Student: The target is bacterial dUTP diphosphatase: MEQPRVMRLHEAALLPTRAHEWDAGWDVHADETVVIRPGETVKVRTGIAVGVPVGQVCDVRSRSGLASRGVVVANSPGTIDAGYVGEVCVLLHNQVRELHRVNRGDRIAQLVFLPINTTPLREVNALDESERGGAGFGSTGK

The starting antibody Fv, numbered sequentially along each chain, is: VH: QVQLQQPGTELVKPGASVKLSCKASGYTFTKHDMHWVKQRPGQGLEWIGHIDPEFLVSNYNEKFKRMATLTVDKSSSTAYMQLSSLTSEDSAVYYCARESASGPNLLDYWGQGTSVTVSS VL: EIQMTQTTSSLSASLGDRVTISCRASQDIENRLNWYQQKPDGTVKLLIYYANKLQSGVPSRFSGSGSGTDYSLTISNLEQEDIATYFCQQSFMQPTTFGGGTKLEIK

A model of the two together, with the target as the first chain:
């Protein structure tokens, strides 16, 4: 697969990091300090841009540590398509009643690069029955 | 060639609202956040807030959150700030300023400012 | 909120002089310190960003220095057009904040 690319938008920006070669996500860092009040969604800039190869997508996903404290990535811009060359920005939403302060340098989300199917959808009249059919969960003869 | 064009003056009655405009040209409007800054006569500069014109997300200085509302019109490349319930203490020059791609909150081009006078 | 202090509110100097304007932040702002020039007609221009980087189109007689909490703008070889008020700004944290300004007059 073609290698994703990353660019700093200015010299002080922090590149994405991962602890191990096999980690699914690349941690991205805040390029600014902001406060997220209860129930707010705030755009946090990262100071980087990514180049997503054709045939891939880049997801912007919540980090489990932040999510456990009630701070999650809102759904937009949670998807970075091939051809987008703008700054990666993270929309963070505070689900709890306490203020959350993001400091510059904090890891605020993770980027996950995935291969995708780009073939067109084909409309059909029925879906093929699988070995799992309707018997996976909640269906029983007795 | 980046330009931010603001009307020169606005005269407003106490208790009224005003909507200030900032027309951008010479760059891709949606690629740069727009900031607004207040300056009272003989005073320093106070940051009001900014808006991302692509995703329409705004952050405000808490001091101004109850009176200022930031919007944009992408089709005309124009940013707006509405100020509500004006008093004489809101008489000031209001600038729009573009955020640089070189970093957050860095304001590389400024409008000429709109002088708002609140008088009875 | 980070307070920015310019202790000198007004300054007089002669043409050709070298002038230094100081700015102090209430905490370390990691060189996210910018300088703006406001002319008497109200026109505002960015001069220096990230403590010491010269904005495009700004004369090289302007320079910036400092780190941490203490920063300076230096104008060498003053010219008549340098009559203005100079503001520092921290761009490190929102709300972004400005110093009170230093008005420069030429004798």
């Amino acid at each position: 697969m073609e290698q994703p690319r990353v660019m700093r938008l200015h010299e002080a920006a922090l590149l994405p990091t991962r602890a191990h070669e096999w980690d699914a996500g690349w941690d991205v860092h805040a390029d600014e300090t902001v406060v997220i009040r209860p129930g707010e969604t705030v755009k946090v800039r990262t100071g980087i841009a990514v180049g997503v190869p054709v045939g891939q997508v880049c997801d912007v996903r919540s980090r489990s540590g932040l999510a456990s404290r009630g701070v999650v990535v809102a759904n937009s811009p949670g998807t970075i398509d091939a051809g987008y060359v703008g700054e990666v920005c993270v929309l963070l939403h505070n689900q709890v009643r306490e203020l959350h302060r993001v400091n510059r340098g904090d890891r605020i989300a993770q980027l996950v690069f995935l291969p995708i199917n780009t073939t067109p959808l084909r409309e059909v009249n029925a879906l093929d029955e699988s070995e799992r059919g309707g018997a996976g969960f909640g269906s029983t003869g007795k | 060639q980046v330009q931010l064009q603001q009307p020169g003056t606005e005269l407003v009655k106490p208790g009224a609202s005003v909507k200030l405009s900032c027309k951008a040209s010479g760059y891709t409007f949606t690629k740069h956040d727009m900031h607004w800054v207040k300056q009272r006569p003989g005073q320093g500069l106070e940051w009001i807030g900014h808006i991302d014109p692509e995703f329409l997300v705004s952050n405000y200085n808490e001091k101004f959150k109850r009176m200022a509302t930031l919007t944009v019109d992408k089709s005309s490349s124009t940013a707006y700030m509405q100020l509500s319930s004006l008093t004489s203490e809101d008489s000031a020059v209001y600038y729009c300023a573009r955020e640089s791609a070189s970093g957050p909150n860095l304001l590389d081009y400024w409008g000429q400012g709109t002088s708002v006078t609140v008088s009875s | 909120e980070i307070q920015m202090t310019q202790t000198t509110s007004s300054l007089s100097a002669s043409l050709g002089d070298r002038v230094t304007i100081s700015c102090r932040a209430s905490q370390d702002i990691e060189n996210r310190l910018n300088w703006y020039q406001q002319k008497p007609d109200g026109t505002v221009k960015l001069l220096i960003y990230y403590a010491n980087k010269l904005q495009s189109g700004v004369p090289s007689r302007f320079s910036g220095s400092g780190s941490g909490t203490d920063y300076s703008l230096t104008i060498s070889n003053l010219e008549q057009e340098d009559i203005a008020t100079y503001f520092c700004q921290q761009s490190f944290m929102q709300p972004t904040t400005f110093g009170g300004g230093t008005k420069l007059e030429i004798k």

Tutor: Every structure and binding outcome here is computed rather than measured.

Student: Is the variant with heavy N59T and light R32P a poorer binder than the start?

Tutor: Yes, it is predicted to be far poorer. Light R32 originally forms a salt bridge with target D31, and heavy N59 grazes target V42 and K43. The variant cannot be placed reliably. Proline removes the charge and may distort the loop, but either mutation could be responsible.

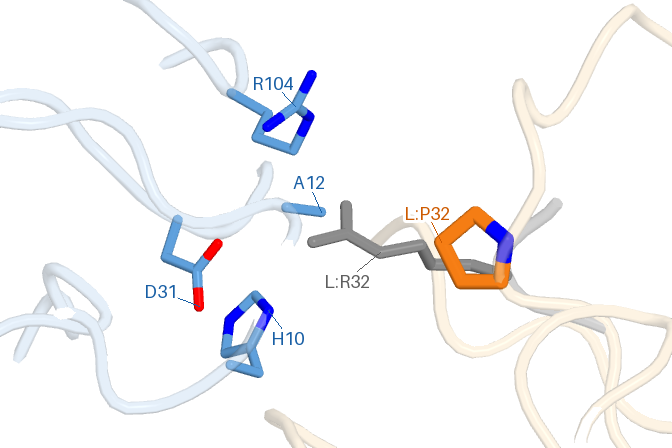
Light R32P overlaid on the earlier pose near target H10, A12, D31 and R104, with the old side chain gray, the new orange and the target blue. Throughout, dashed lines are the polar contacts of just the one model drawn; a bond that most other predictions lack is treated as absent in the text.

Student: Briefly: heavy D33K with heavy E99N, and binding?

Tutor: Predicted binding is greatly impaired, with no dependable pose. Both original acids pair with target R45, and heavy D33 also with target K43. Removing them and adding a lysine probably turns attraction into repulsion.

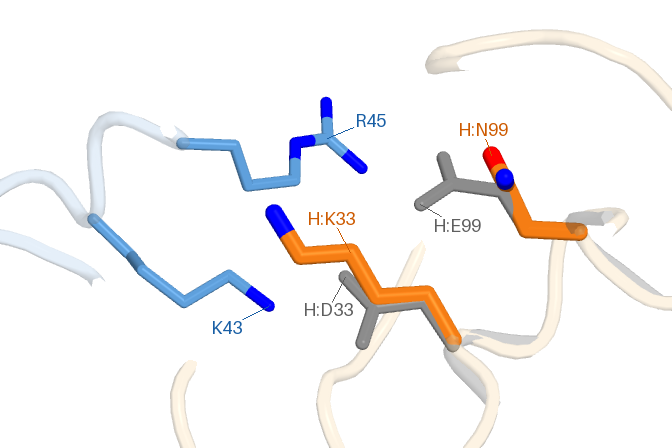
Heavy D33K and E99N overlaid on the earlier pose beside target K43 and R45.

Student: Do heavy V57E and N59F render the antibody less effective at binding?

Tutor: Yes, far less effective in the prediction. Both original residues only brush the target strand around K43, and the variant's placement is uncertain, so the contacts don't explain the loss.

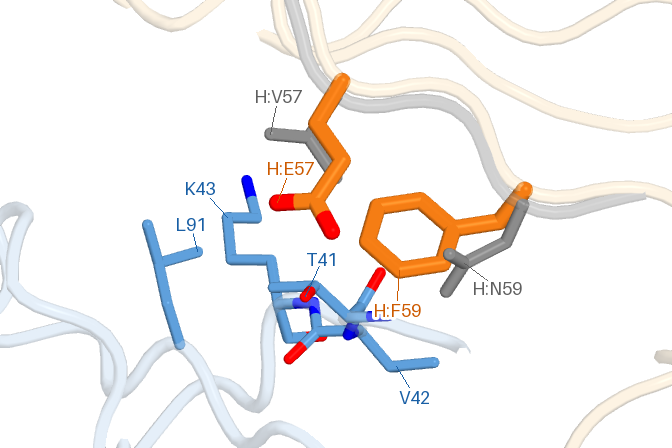
Heavy V57E and N59F overlaid on the earlier pose near target T41, V42, K43 and L91.

Student: Is the heavy F55I variant a poorer binder?

Tutor: No, it is a better predicted binder and becomes the working design. The phenylalanine in CDR-H2 has no steady contact, whereas isoleucine rests against target L91. The smaller, branched side chain seems to fit that hydrophobic spot better.

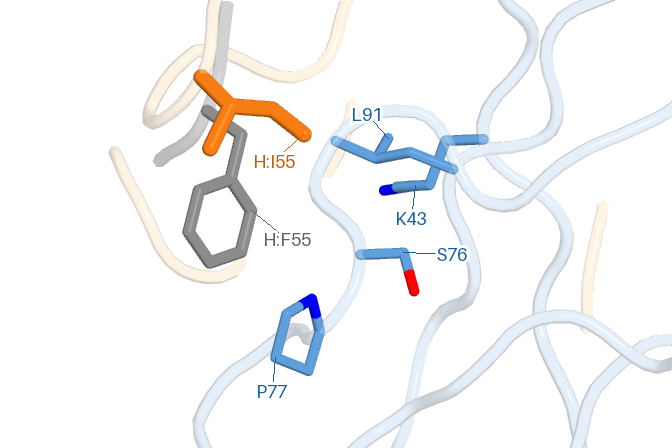
Heavy F55I with target K43, S76, P77 and L91.

Student: What about heavy G103E and binding?

Tutor: It sharply impairs modelled binding, leaving no trustworthy pose. The glycine's backbone hydrogen-bonds to target R45. Neighboring heavy P104 lies against target D31 and E32, so another acid here may be repelled.

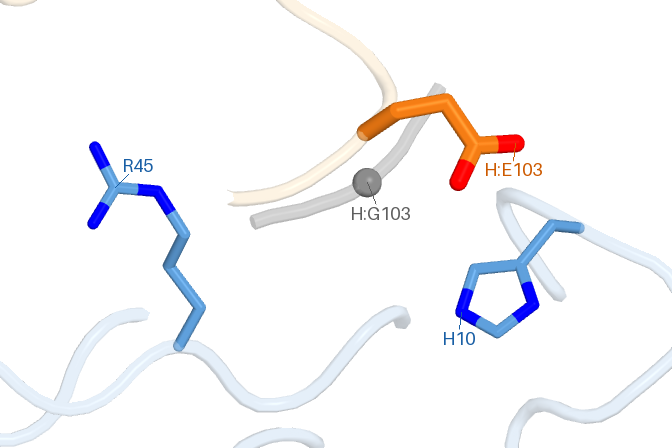
Heavy G103E with target H10 and R45.

Student: Do heavy V57R and G103F make binding less effective?

Tutor: Yes, much less, by prediction. In the working design, heavy V57 touches target V42 and heavy G103 bonds to target R45. No reliable pose emerges. Arginine near target K43 could be unfavorable, but this round cannot separate the mutations.

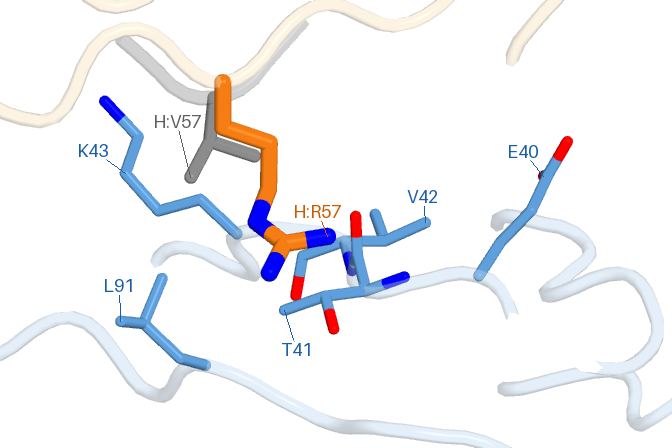
Heavy V57R overlaid on the earlier pose near target E40, T41, V42, K43 and L91.

Student: Is the variant with light F92L and M93Y a poorer binder than the working design?

Tutor: No, it is predicted to be far better, and both mutations carry forward. These CDR-L3 positions keep their contacts: light 92 bonds backbone to backbone with target T33 and leans on target R104, while light 93 lies against target T33. Elsewhere, heavy V57 and N59 gain packing, and target R45 gains a salt bridge to heavy D33 but loses backbone bonds from CDR-H3. The fit may shift as a whole, though the contacts don't explain so large a gain.

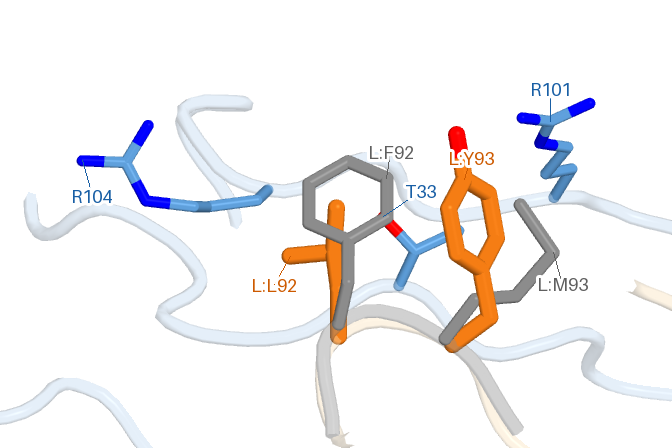
Light F92L and M93Y with target T33, R101 and R104.

Student: Briefly: heavy E99D with light R32L?

Tutor: They impair predicted binding. Leucine touches target R104 but gives up arginine's salt bridge and hydrogen bond to target D31. The shorter heavy D99 still pairs with target R45, which gains a bond to heavy G103 but loses heavy D33, P104 and N105. Either set of losses could matter.

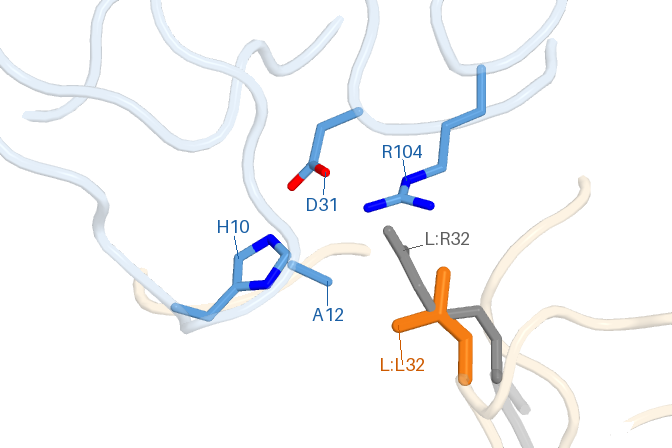
Light R32L with target H10, A12, D31 and R104.

Student: Do heavy D33Q and light L92I render the antibody less effective?

Tutor: Yes, it is expected to bind far less well, and its placement is unresolved. Glutamine cannot keep aspartate's salt bridges to target K43 and R45. Isoleucine, branching nearer the backbone, might also disturb the hydrogen bond to target T33.

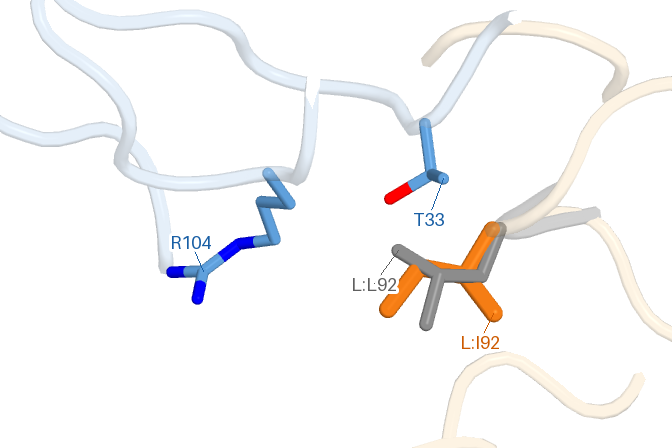
Light L92I overlaid on the earlier pose beside target T33 and R104.

Student: Do heavy S102T and G103F give a poorer binder?

Tutor: No, a better one in the prediction, and both join the working design. Both old residues merely skim target H10. Heavy F103 now packs against it and bonds through its backbone to target R45, as do heavy S100 and A101, while heavy T102 touches only lightly. Some contacts go, including heavy D33's bridge to target R45. The ring may steady CDR-H3, but neither mutation is tested alone.

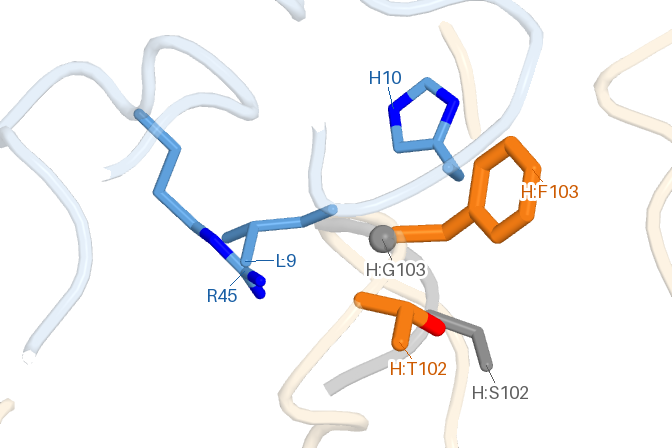
Heavy S102T and G103F with target L9, H10 and R45.

Student: In short: heavy N105I with light E30D, and binding?

Tutor: Computed binding is impaired. Isoleucine loses asparagine's hydrogen bond to target E32. Aspartate keeps the salt bridge to target R104 but lacks glutamate's packing there. New hydrogen bonds elsewhere apparently don't compensate.

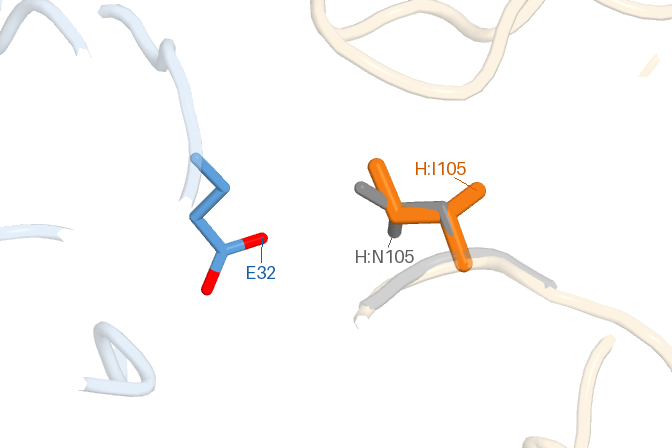
Heavy N105I with target E32.

Student: Do heavy D52M and V57L make binding less effective?

Tutor: Yes, far less as modelled, with no convincing pose. Heavy D52 packs and pairs with target K43, whereas heavy V57 hardly reaches the target. The lost charge is the likelier cause, though it isn't isolated.

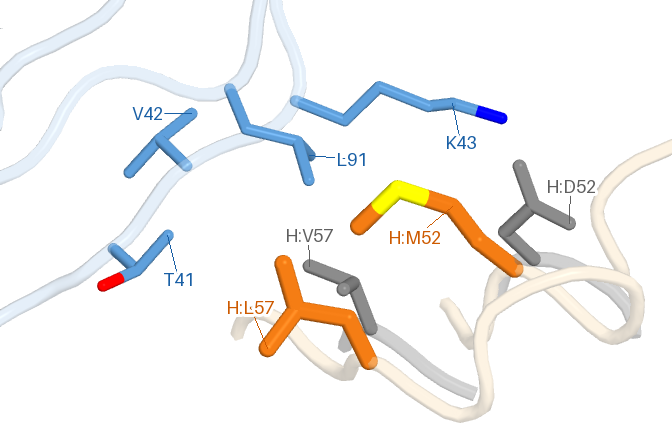
Heavy D52M and V57L with target T41, V42, K43 and L91.

Student: Is the variant with heavy D33F and T102K a poorer binder?

Tutor: Yes, far poorer by prediction, and it cannot be positioned with confidence. Phenylalanine removes an acid paired with target K43, and lysine replaces a light touch with a positive charge near target R45. Both plausibly suit this basic patch badly.

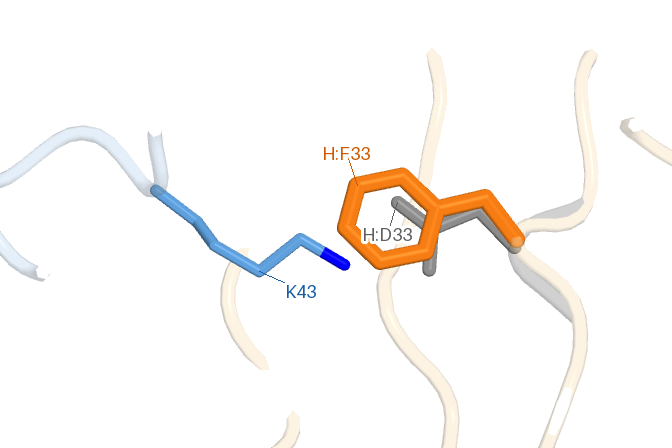
Heavy D33F overlaid on the earlier pose beside target K43.

Student: Briefly: heavy V57T with heavy P104I?

Tutor: They severely impair predicted binding, and no clear pose results. The valine makes only glancing contact, but the proline nestles against target D31, E32 and R45. Its rigid ring may hold CDR-H3 in shape, although the threonine could also contribute to the loss.

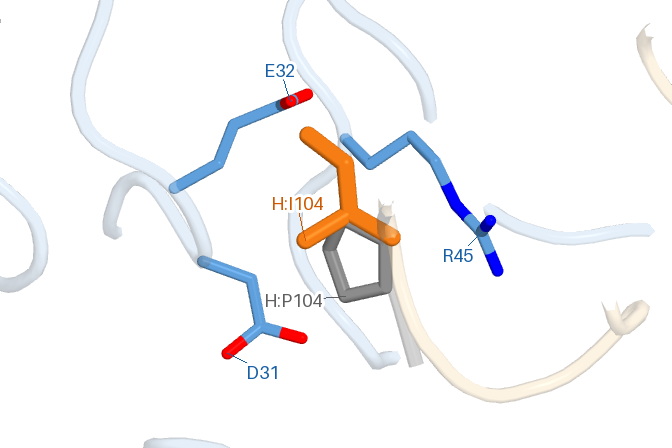
Heavy P104I overlaid on the earlier pose near target D31, E32 and R45.

Student: Do heavy T102Y and light Y93D render the antibody less effective?

Tutor: No, it is predicted to be about equally effective, so the working design stays. Heavy Y102 turns a faint contact with target L9 into packing. Light D93 still touches target T33 and adds a salt bridge to target R101. Heavy E62 now sits near the like-charged target E40, perhaps offsetting those gains.

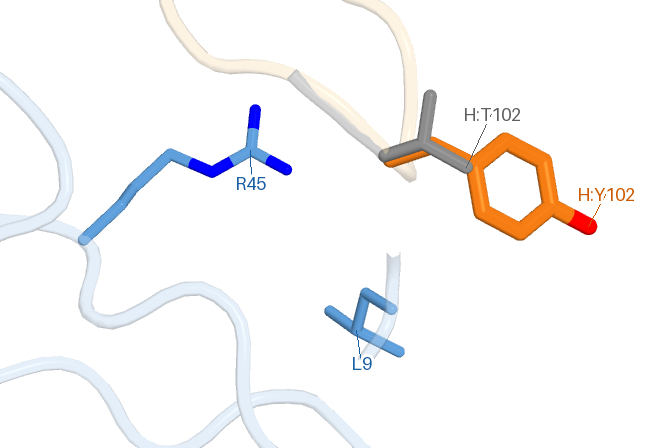
Heavy T102Y with target L9 and R45.

Student: Is the heavy S100R variant a poorer binder?

Tutor: Yes, a far poorer predicted binder. Serine's backbone bonds to target R45, while arginine finds no stable contact. Heavy A101's bond and heavy E99's packing with target R45 also go, as does heavy F103's packing with target H10. Despite gains elsewhere, the bulk or charge probably unsettles the loop.

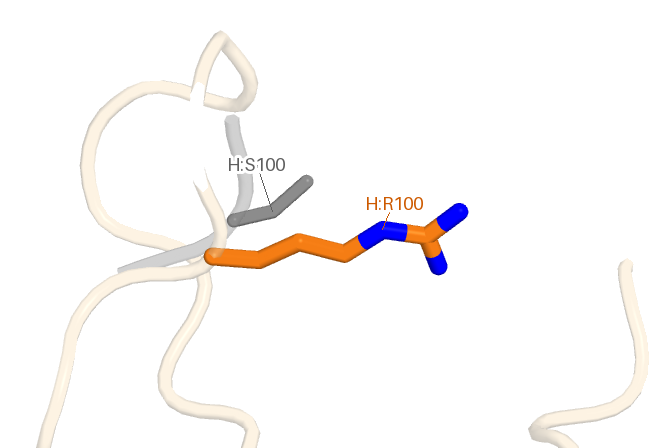
Heavy S100R, with no target residue close enough to draw.

Student: Which design is best overall?

Tutor: The one with heavy F55I, S102T and G103F and light F92L and M93Y. It has a confidently modelled interface and is predicted to bind far better than the start: VH: QVQLQQPGTELVKPGASVKLSCKASGYTFTKHDMHWVKQRPGQGLEWIGHIDPEILVSNYNEKFKRMATLTVDKSSSTAYMQLSSLTSEDSAVYYCARESATFPNLLDYWGQGTSVTVSS VL: EIQMTQTTSSLSASLGDRVTISCRASQDIENRLNWYQQKPDGTVKLLIYYANKLQSGVPSRFSGSGSGTDYSLTISNLEQEDIATYFCQQSLYQPTTFGGGTKLEIK

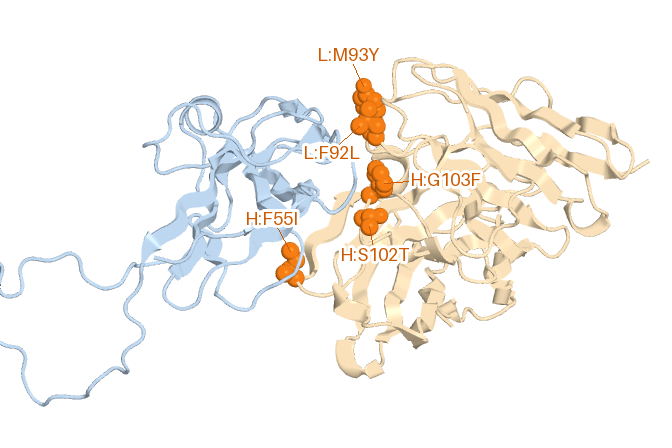
The final complex, with the target pale blue, the binder pale orange and side chains that differ from the start as orange spheres.

Student: What does this target want from a binder?

Tutor: The predictions favor matched charges: acids at heavy 33, 52 and 99 facing target K43 and R45, light R32 facing target D31, and light E30 facing target R104. In CDR-H3, they favor backbone bonds to target R45, with a small residue at heavy 100, an aromatic at heavy 103 against target H10, proline at heavy 104 and a hydrogen-bond donor at heavy 105. They also favor heavy I55 against target L91, and light L92 with Y93 along target T33.

They disfavor removing those charges, arginine at heavy 100 and glutamate at heavy 103. Every replacement of heavy V57 also fares badly, but always alongside another mutation, so that preference, like others drawn from paired mutations, remains tentative.